The target was a glutathione transferase from Williamsia: MNEKVFHIAFADDWEGAQRFGEYEVSTRGKTLDDVGYIHATTEDKICQTASTVYQDAGLPLVALVIDCQALRAAGGSIAWDDHEQQAAPHAQRPRIMGPLPVDSDVVEPHTLVETSPGEWILG

The starting nanobody, numbered sequentially along its chain: QVQLQESGGGLVQAGGSLRLSCAASGGTSVLAQMAWFRQAPGKAREFAAGIIDIIGRTDYEDSVKGRFTISRDNAKNTMYLQMNSLKPEDTAVYYCAALLDYVDFSRISLSDVDYWGKGTQVTVSS

Predicted starting complex, target first:
């Protein structure tokens, strides 16, 4: 079954990617070229990531919901990096190993809104 | 491969100050967070202070808050821990830690750390 991973983006960066055909931001303040991959997370880590990395920015956010099978079919790939002490699959960290296509079959944006401190919902 | 090297540890009397440094090298642009952990004799290694690379947000374990200040010089890829008003219970090996992913420091654990330094001893005499 699959296989969604999530990337939190500034809405403006995703909008800009619509014009250029690809999204190449790894995380806040760093590009794909800077890091070598685009940061991604599992659904259960969205709120922690949004609060840790983005809360103080005060800018609109989207959660990019990525269909892993569709990404692979489009020529992309996802690597799952393990910490040495984390053998369980749910502890793995997804990494998107190239640019994200602007293709609604691959990437679906959802508005990400903070409803109270540290609590976020996808719209 | 990221490598971390601590320095600045030593012996100091209670009430004194020390400044620890952690120099990072080897592809450091991948680092999301850095932190100091410490391990007192007979105890588990525990978070002391942390910093998020790109936004400079810091956090501290309650017992050091107000006495320790973490900072980073991005040009030198070096993290610092200024430790003031030192107490005998601050005696520990202090470890530099680097993380490839973002973690809420209030929930950080040893398994979140991707790279460790070798540690530097801080001894606070009464």
């Amino acid at each position: 079954m699959n296989e969604k991973v999530f990337h939190i983006a500034f809405a403006d960066d995703w909008e800009g990617a619509q014009r250029f055909g690809e999204y190449e931001v790894s995380t806040r303040g760093k590009t794909l070229d800077d890091v070598g991959y685009i940061h991604a997370t599992t659904e259960d880590k969205i709120c922690q990531t949004a609060s840790t990395v983005y809360q103080d920015a005060g800018l609109p956010l989207v959660a990019l919901v990525i269909d892993c099978q569709a990404l692979r079919a489009a020529g992309g790939s996802i690597a799952w990096d393990d910490h040495e002490q984390q053998a369980a699959p749910h502890a793995q960290r997804p990494r998107i190993m190239g640019p994200l296509p602007v293709d609604s079959d691959v990437v679906e944006p959802h508005t990400l809104v903070e409803t109270s401190p540290g609590e976020w919902i996808l719209g | 491969q990221v490598q971390l090297q601590e320095s600045g540890g030593g012996l100091v009397q209670a009430g004194g100050s020390l400044r620890l440094s952690c120099a990072a090298s080897g592809g450091t642009s991948v680092l999301a967070q850095m932190a100091w952990f410490r391990q007192a004799p007979g105890k588990a290694r525990e978070f002391a202070a942390g910093i998020i690379d790109i936004i400079g947000r810091t956090d501290y374990e309650d017992s050091v808050k107000g006495r320790f200040t973490i900072s980073r010089d991005n040009a030198k890829n070096t993290m610092y821990l200024q430790m003031n008003s030192l107490k005998p219970e601050d005696t520990a090996v202090y470890y530099c830690a680097a993380l490839l992913d973002y973690v809420d420091f209030s929930r950080i654990s040893l398994s979140d750390v991707d790279y460790w330094g070798k540690g530097t001893q801080v001894t606070v005499s009464s």

All structures and statements about binding here come from computed predictions of the interface, not from measurements.

## Variant 1

S29->Y + L31->I + I55->T + R57->K altered CDR1 and CDR2. Binder S29 and L31 had hydrogen-bonded to target K30, and S29 also to D34. Binder I55 had rested on target R28, while R57 bonded to the target's S51 and T52 backbone and paired with D56. The variant was expected to be a far weaker binder. It had no reliable pose, and no single substitution could be blamed.

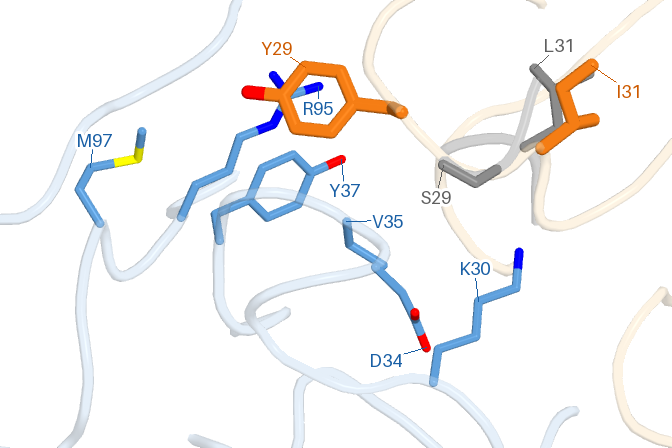
S29->Y + L31->I on the template's pose near target K30, D34 and V35, with old side chains gray, new ones orange and target residues blue. In every panel, a dashed line is a polar contact in that particular model; the text goes by what most predictions agree on, which may be fewer bonds.

## Variant 2

L100->H + S111->H changed CDR3, where L100 had grazed target Y37, H39 and their neighbors, and S111 had hydrogen-bonded to target H83 and Q86. Much weaker binding was expected. With the pose uncertain, the cause stayed unclear.

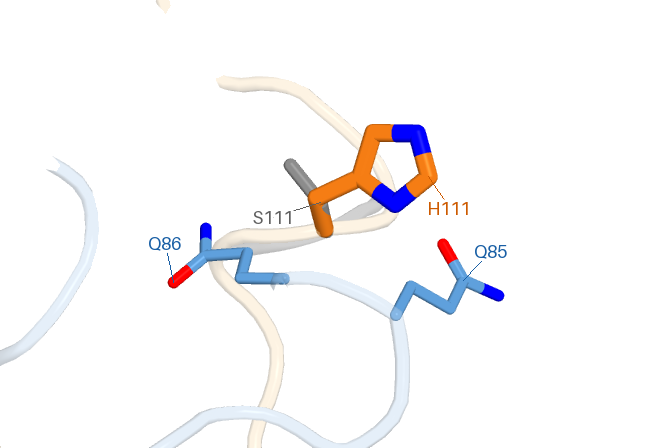
S111->H on the template's pose, beside target Q85 and Q86.

## Variant 3

S29->G + I54->L + R57->N + R107->D revisited the hydrogen-bonding S29 and R57. Binder I54 had lain against target R28 and K30, and R107 had brushed target Q48. This was expected to be a far weaker binder, with no dependable placement. Lost polar contacts may have contributed.

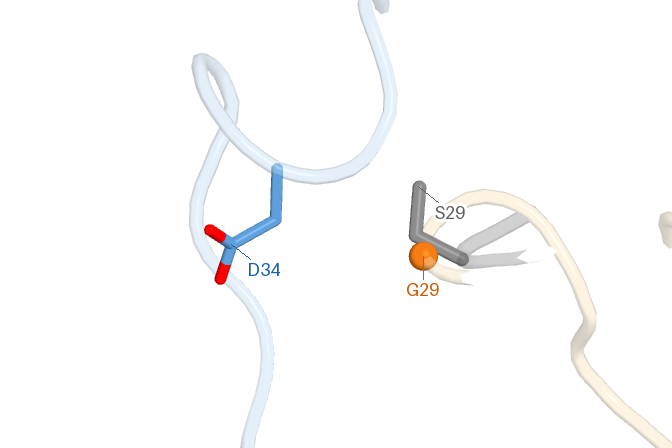
S29->G beside target D34.

## Variant 4

D114->G removed a CDR3 carboxylate that had formed a salt bridge with target R93 and a hydrogen bond with H83, despite the nearby negative D81. Expected binding fell sharply. No clear pose remained, suggesting that the aspartate anchored the loop, although glycine's flexibility could also have mattered.

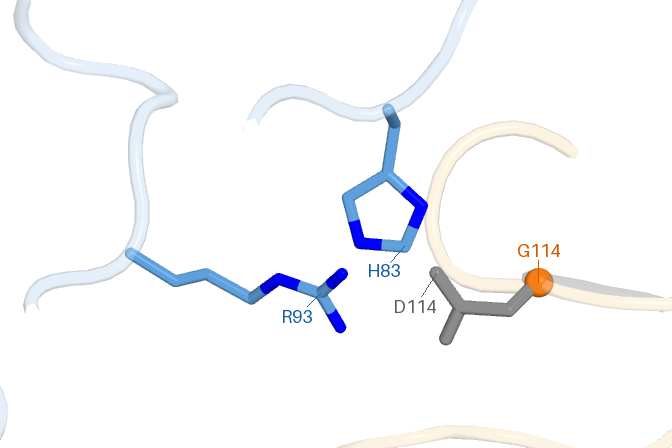
D114->G on the template's pose, with target H83 and R93.

## Variant 5

D53->G + I54->M + S111->N + D114->R replaced the binder's salt-bridge partners for target K30 (D53) and R93 (D114), along with the contacting I54 and S111. The result was expected to bind far more weakly and could not be placed reliably. An arginine facing target R93 was one plausible liability.

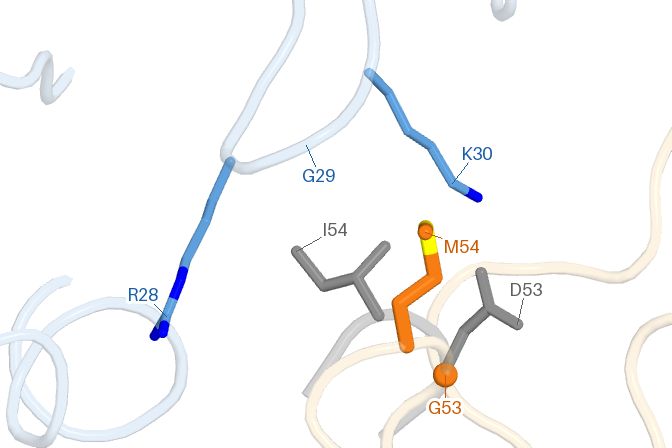
D53->G + I54->M on the template's pose, near target R28, G29 and K30.

## Variant 6

S29->N enlarged the serine that had bonded to target K30 and the D34 backbone. A much weaker binder was expected. The pose became uncertain; in this template, asparagine perhaps could not reproduce serine's bonding geometry.

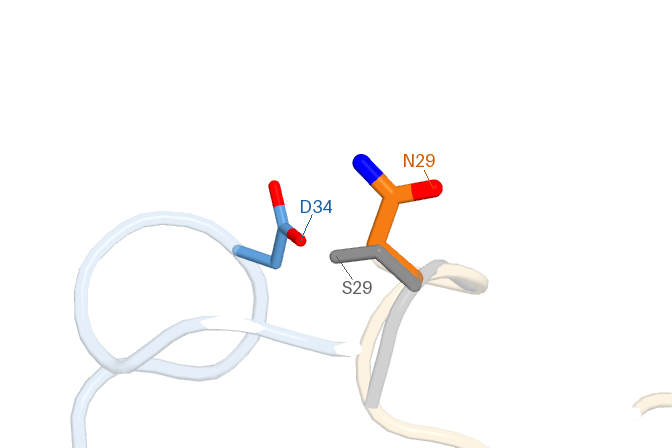
S29->N on the template's pose, next to target D34.

## Variant 7

A32->L + V103->I enlarged two nonpolar residues. Binder A32 had made no steady contact, and V103 had skimmed target Q48 and T52. The variant was expected to be a stronger binder and became the template.

L32 reached target K30, while I103 remained peripheral. Binder Y102 gained a hydrogen bond to target T27 and contact with T52. Leucine probably filled space beside the lysine's hydrocarbon stem, though neither substitution was tested alone.

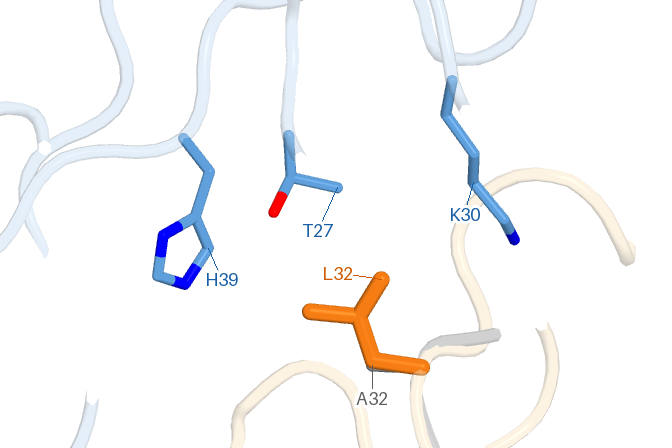
A32->L among target T27, K30 and H39.

## Variant 8

V30->A trimmed a CDR1 residue that now only grazed target V35 and Y37. Stronger binding was expected, and the substitution was carried forward.

A30 settled against target V35, and binder L32 against T27. Binder Y102 switched its hydrogen bond from target T27 to the R28 backbone, while binder L31 and R57 lost their bonds to target K30 and S51, respectively. The smaller side chain may have let the loop sit more comfortably.

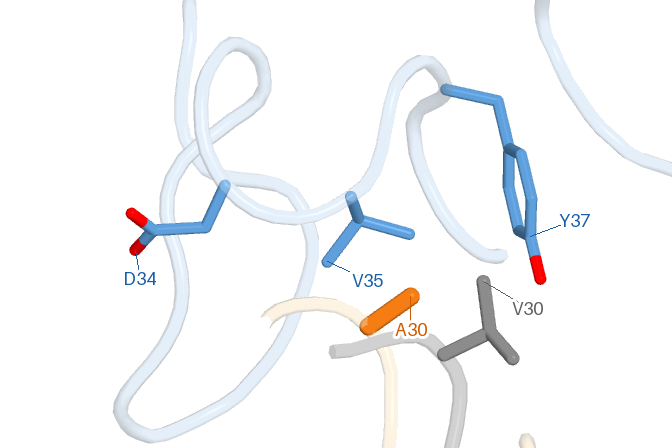
V30->A near target D34, V35 and Y37.

## Variant 9

I54->Q put an amide in place of the CDR2 isoleucine lying against target K30. It was expected to make a far weaker binder.

Q54 touched target G29 and K30, and binder D53 regained its salt bridge to K30, so the contacts did not explain the decline. The site may have preferred a branched, nonpolar side chain.

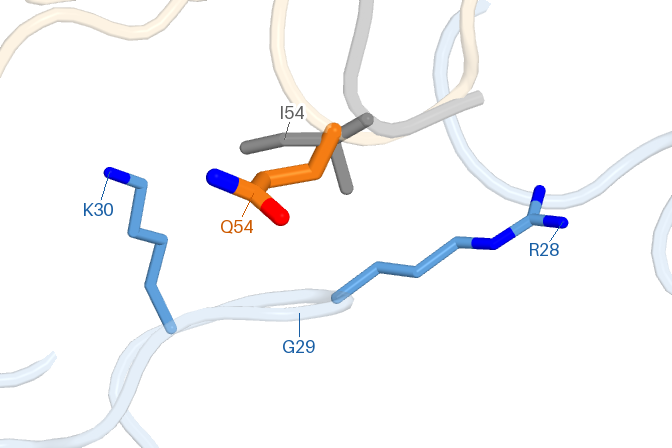
I54->Q beside target R28, G29 and K30.

## Variant 10

S29->N + D53->L + I54->V + I55->N changed CDR1 and CDR2 together. Binder S29 had bonded to target K30 and D34, and D53 had lacked a steady partner. Binder I54 and I55 had leaned on target K30 and R28, respectively. Expected to be a stronger binder, this became the template.

The pose shifted. N55 hydrogen-bonded to target D56 and the backbone of T52 and V53, V54 took over target R28, and binder I52 met target T52 and V53. N29 kept only its backbone bond to target K30, L53 found no steady partner, and binder A30 left target V35. The amide of N55 plausibly suited the helix's polar groups, but its contribution was not isolated. S29->N, unfavorable alone earlier, was tolerated in this setting.

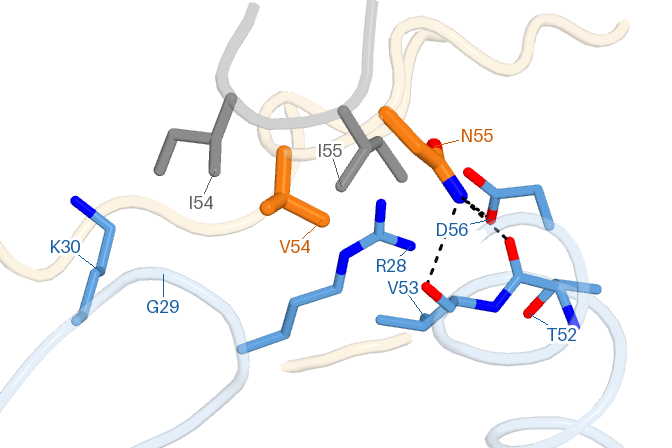
I54->V + I55->N with target R28, K30, T52, V53 and D56.

## Variant 11

N29->F + I52->L + N55->I + R57->N replaced the binder residue bonded to target K30 and three that gripped the target helix from S51 to D56. The expectation was a far weaker binder, without a trustworthy pose. Isoleucine could not supply the side-chain hydrogen bonds of N55, one possible cause among several.

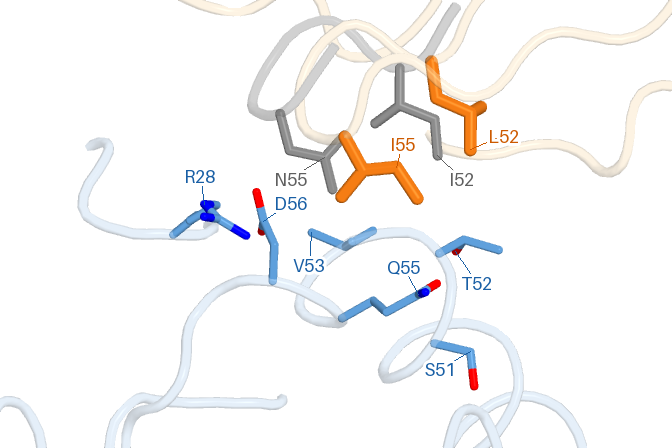
I52->L + N55->I near target S51, T52, V53 and D56.

## Variant 12

V54->T exchanged a methyl for a hydroxyl where the binder met target R28. The variant was expected to be a weaker binder.

T54 lay against target K30 instead. Binder N55 lost target D56 and binder I52 lost target V53, although Y102 gained a backbone bond to target Q48. Since threonine and valine are similar in shape, polarity was the likely problem, as with glutamine.

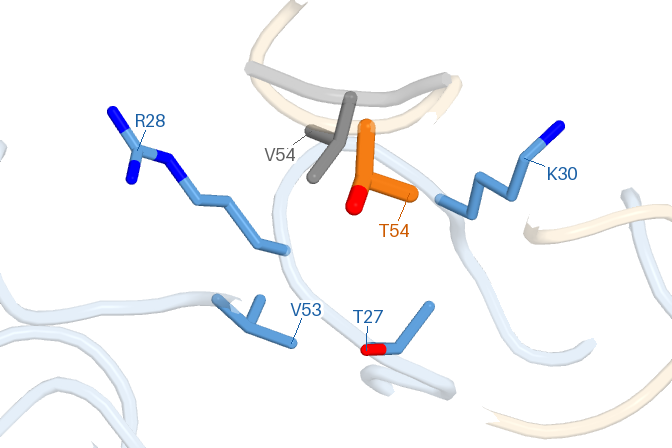
V54->T among target T27, R28, K30 and V53.

## Variant 13

N29->Y + V54->H + N55->Q + Y102->W enlarged the binder residues facing target K30, R28 and D56, plus Y102, which had bonded to target T27 and nestled against H39, T49 and V53. Far weaker binding was expected. No convincing pose emerged, possibly because of crowding.

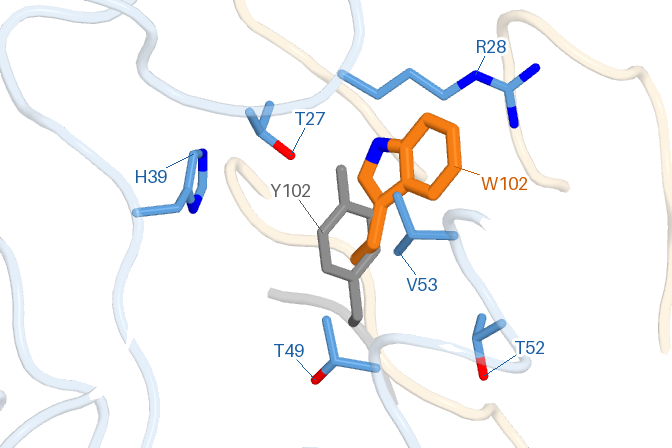
Y102->W surrounded by target T27, H39, T49 and V53.

## Variant 14

L31->V shortened a CDR1 residue in only glancing contact with target K30. The variant was expected to bind about as well as the template, which was retained. Valine was equally marginal, suggesting that the interface asked little of this side chain.

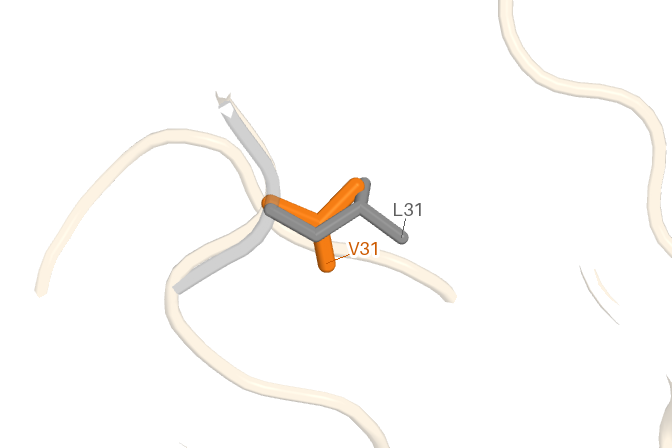
L31->V, with no target residue close enough to be drawn.

## Variant 15

S111->G removed a CDR3 side chain that by now merely brushed target H83. Expected binding was essentially unchanged, and the template stayed. G111 grazed target H90, and binder D114 was no longer close to target D81. The serine appeared dispensable in this pose.

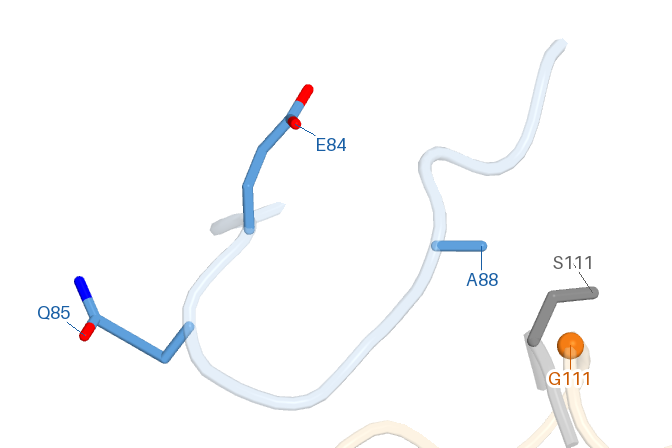
S111->G near target E84, Q85 and A88.

## Variant 16

A30->Y + L100->W + D112->Y + D114->T introduced three aromatic rings and a threonine. Binder A30 and L100 had made light contacts around target Y37, D112 had made no steady ones, and D114 had held target H83 and R93. A far weaker binder was expected, and its placement was unresolved. Added bulk or the missing carboxylate could have been responsible.

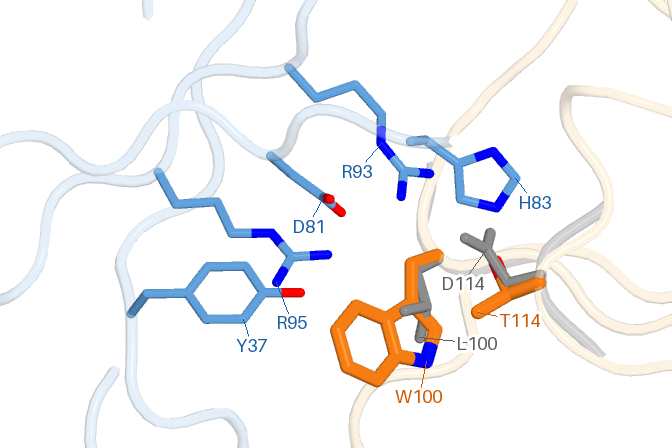
L100->W + D114->T on the template's pose, near target Y37, H83, R93 and R95.

## Variant 17

L31->E + D114->T replaced the leucine grazing target K30 and the aspartate bound to target H83 and R93. This was expected to be a much weaker binder.

E31 made no steady contact. T114 still touched target H83, but without the hydrogen bond or the salt bridge to R93. Elsewhere, binder I52 and N55 lost contacts with target V53, and binder D101 lost its bond to target H39. Losing D114 was the likelier cause, given variant 4, though the glutamate may have contributed.

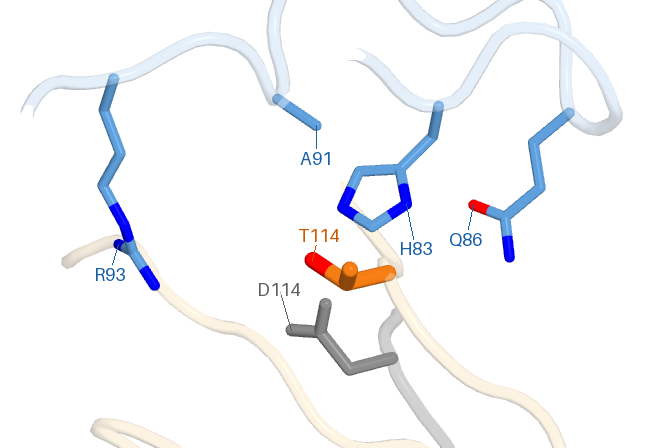
D114->T with target H83, Q86, A91 and R93.

## What the predictions favored

Variant 10 was the best design, expected to be a far stronger binder than the starting nanobody, with a confidently modelled interface. It carried S29->N + V30->A + A32->L + D53->L + I54->V + I55->N + V103->I.

Its sequence was: QVQLQESGGGLVQAGGSLRLSCAASGGTNALLQMAWFRQAPGKAREFAAGIILVNGRTDYEDSVKGRFTISRDNAKNTMYLQMNSLKPEDTAVYYCAALLDYIDFSRISLSDVDYWGKGTQVTVSS

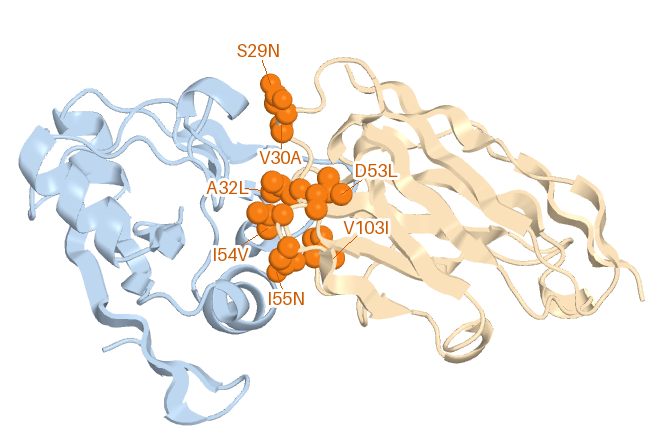
The final complex, with the target pale blue, the binder pale orange and side chains that differ from the start as orange spheres.

In CDR3, the predictions favored aspartate at 114, facing target H83 and R93; every variant that replaced it fared far worse. Binder D101, paired with target K45 and bonded to H39, and Y102, set among target T27, H39, T49 and V53, also carried the modelled interface, though neither was varied alone.

In CDR2, they favored a compact, branched, nonpolar residue at 54 against target R28. The target helix from S51 to D56 was met by nonpolar I52 and the hydrogen bonds of N55 and R57. In CDR1, they favored a small residue at 30 and, less certainly, leucine at 32 against target K30. The choice at 29 depended on its surroundings, while 31 and 111 tolerated smaller residues.

The predictions argued against polar side chains at binder position 54, against losing the carboxylate at 114 and, from combined substitutions only, against adding aromatic bulk to the contact loops.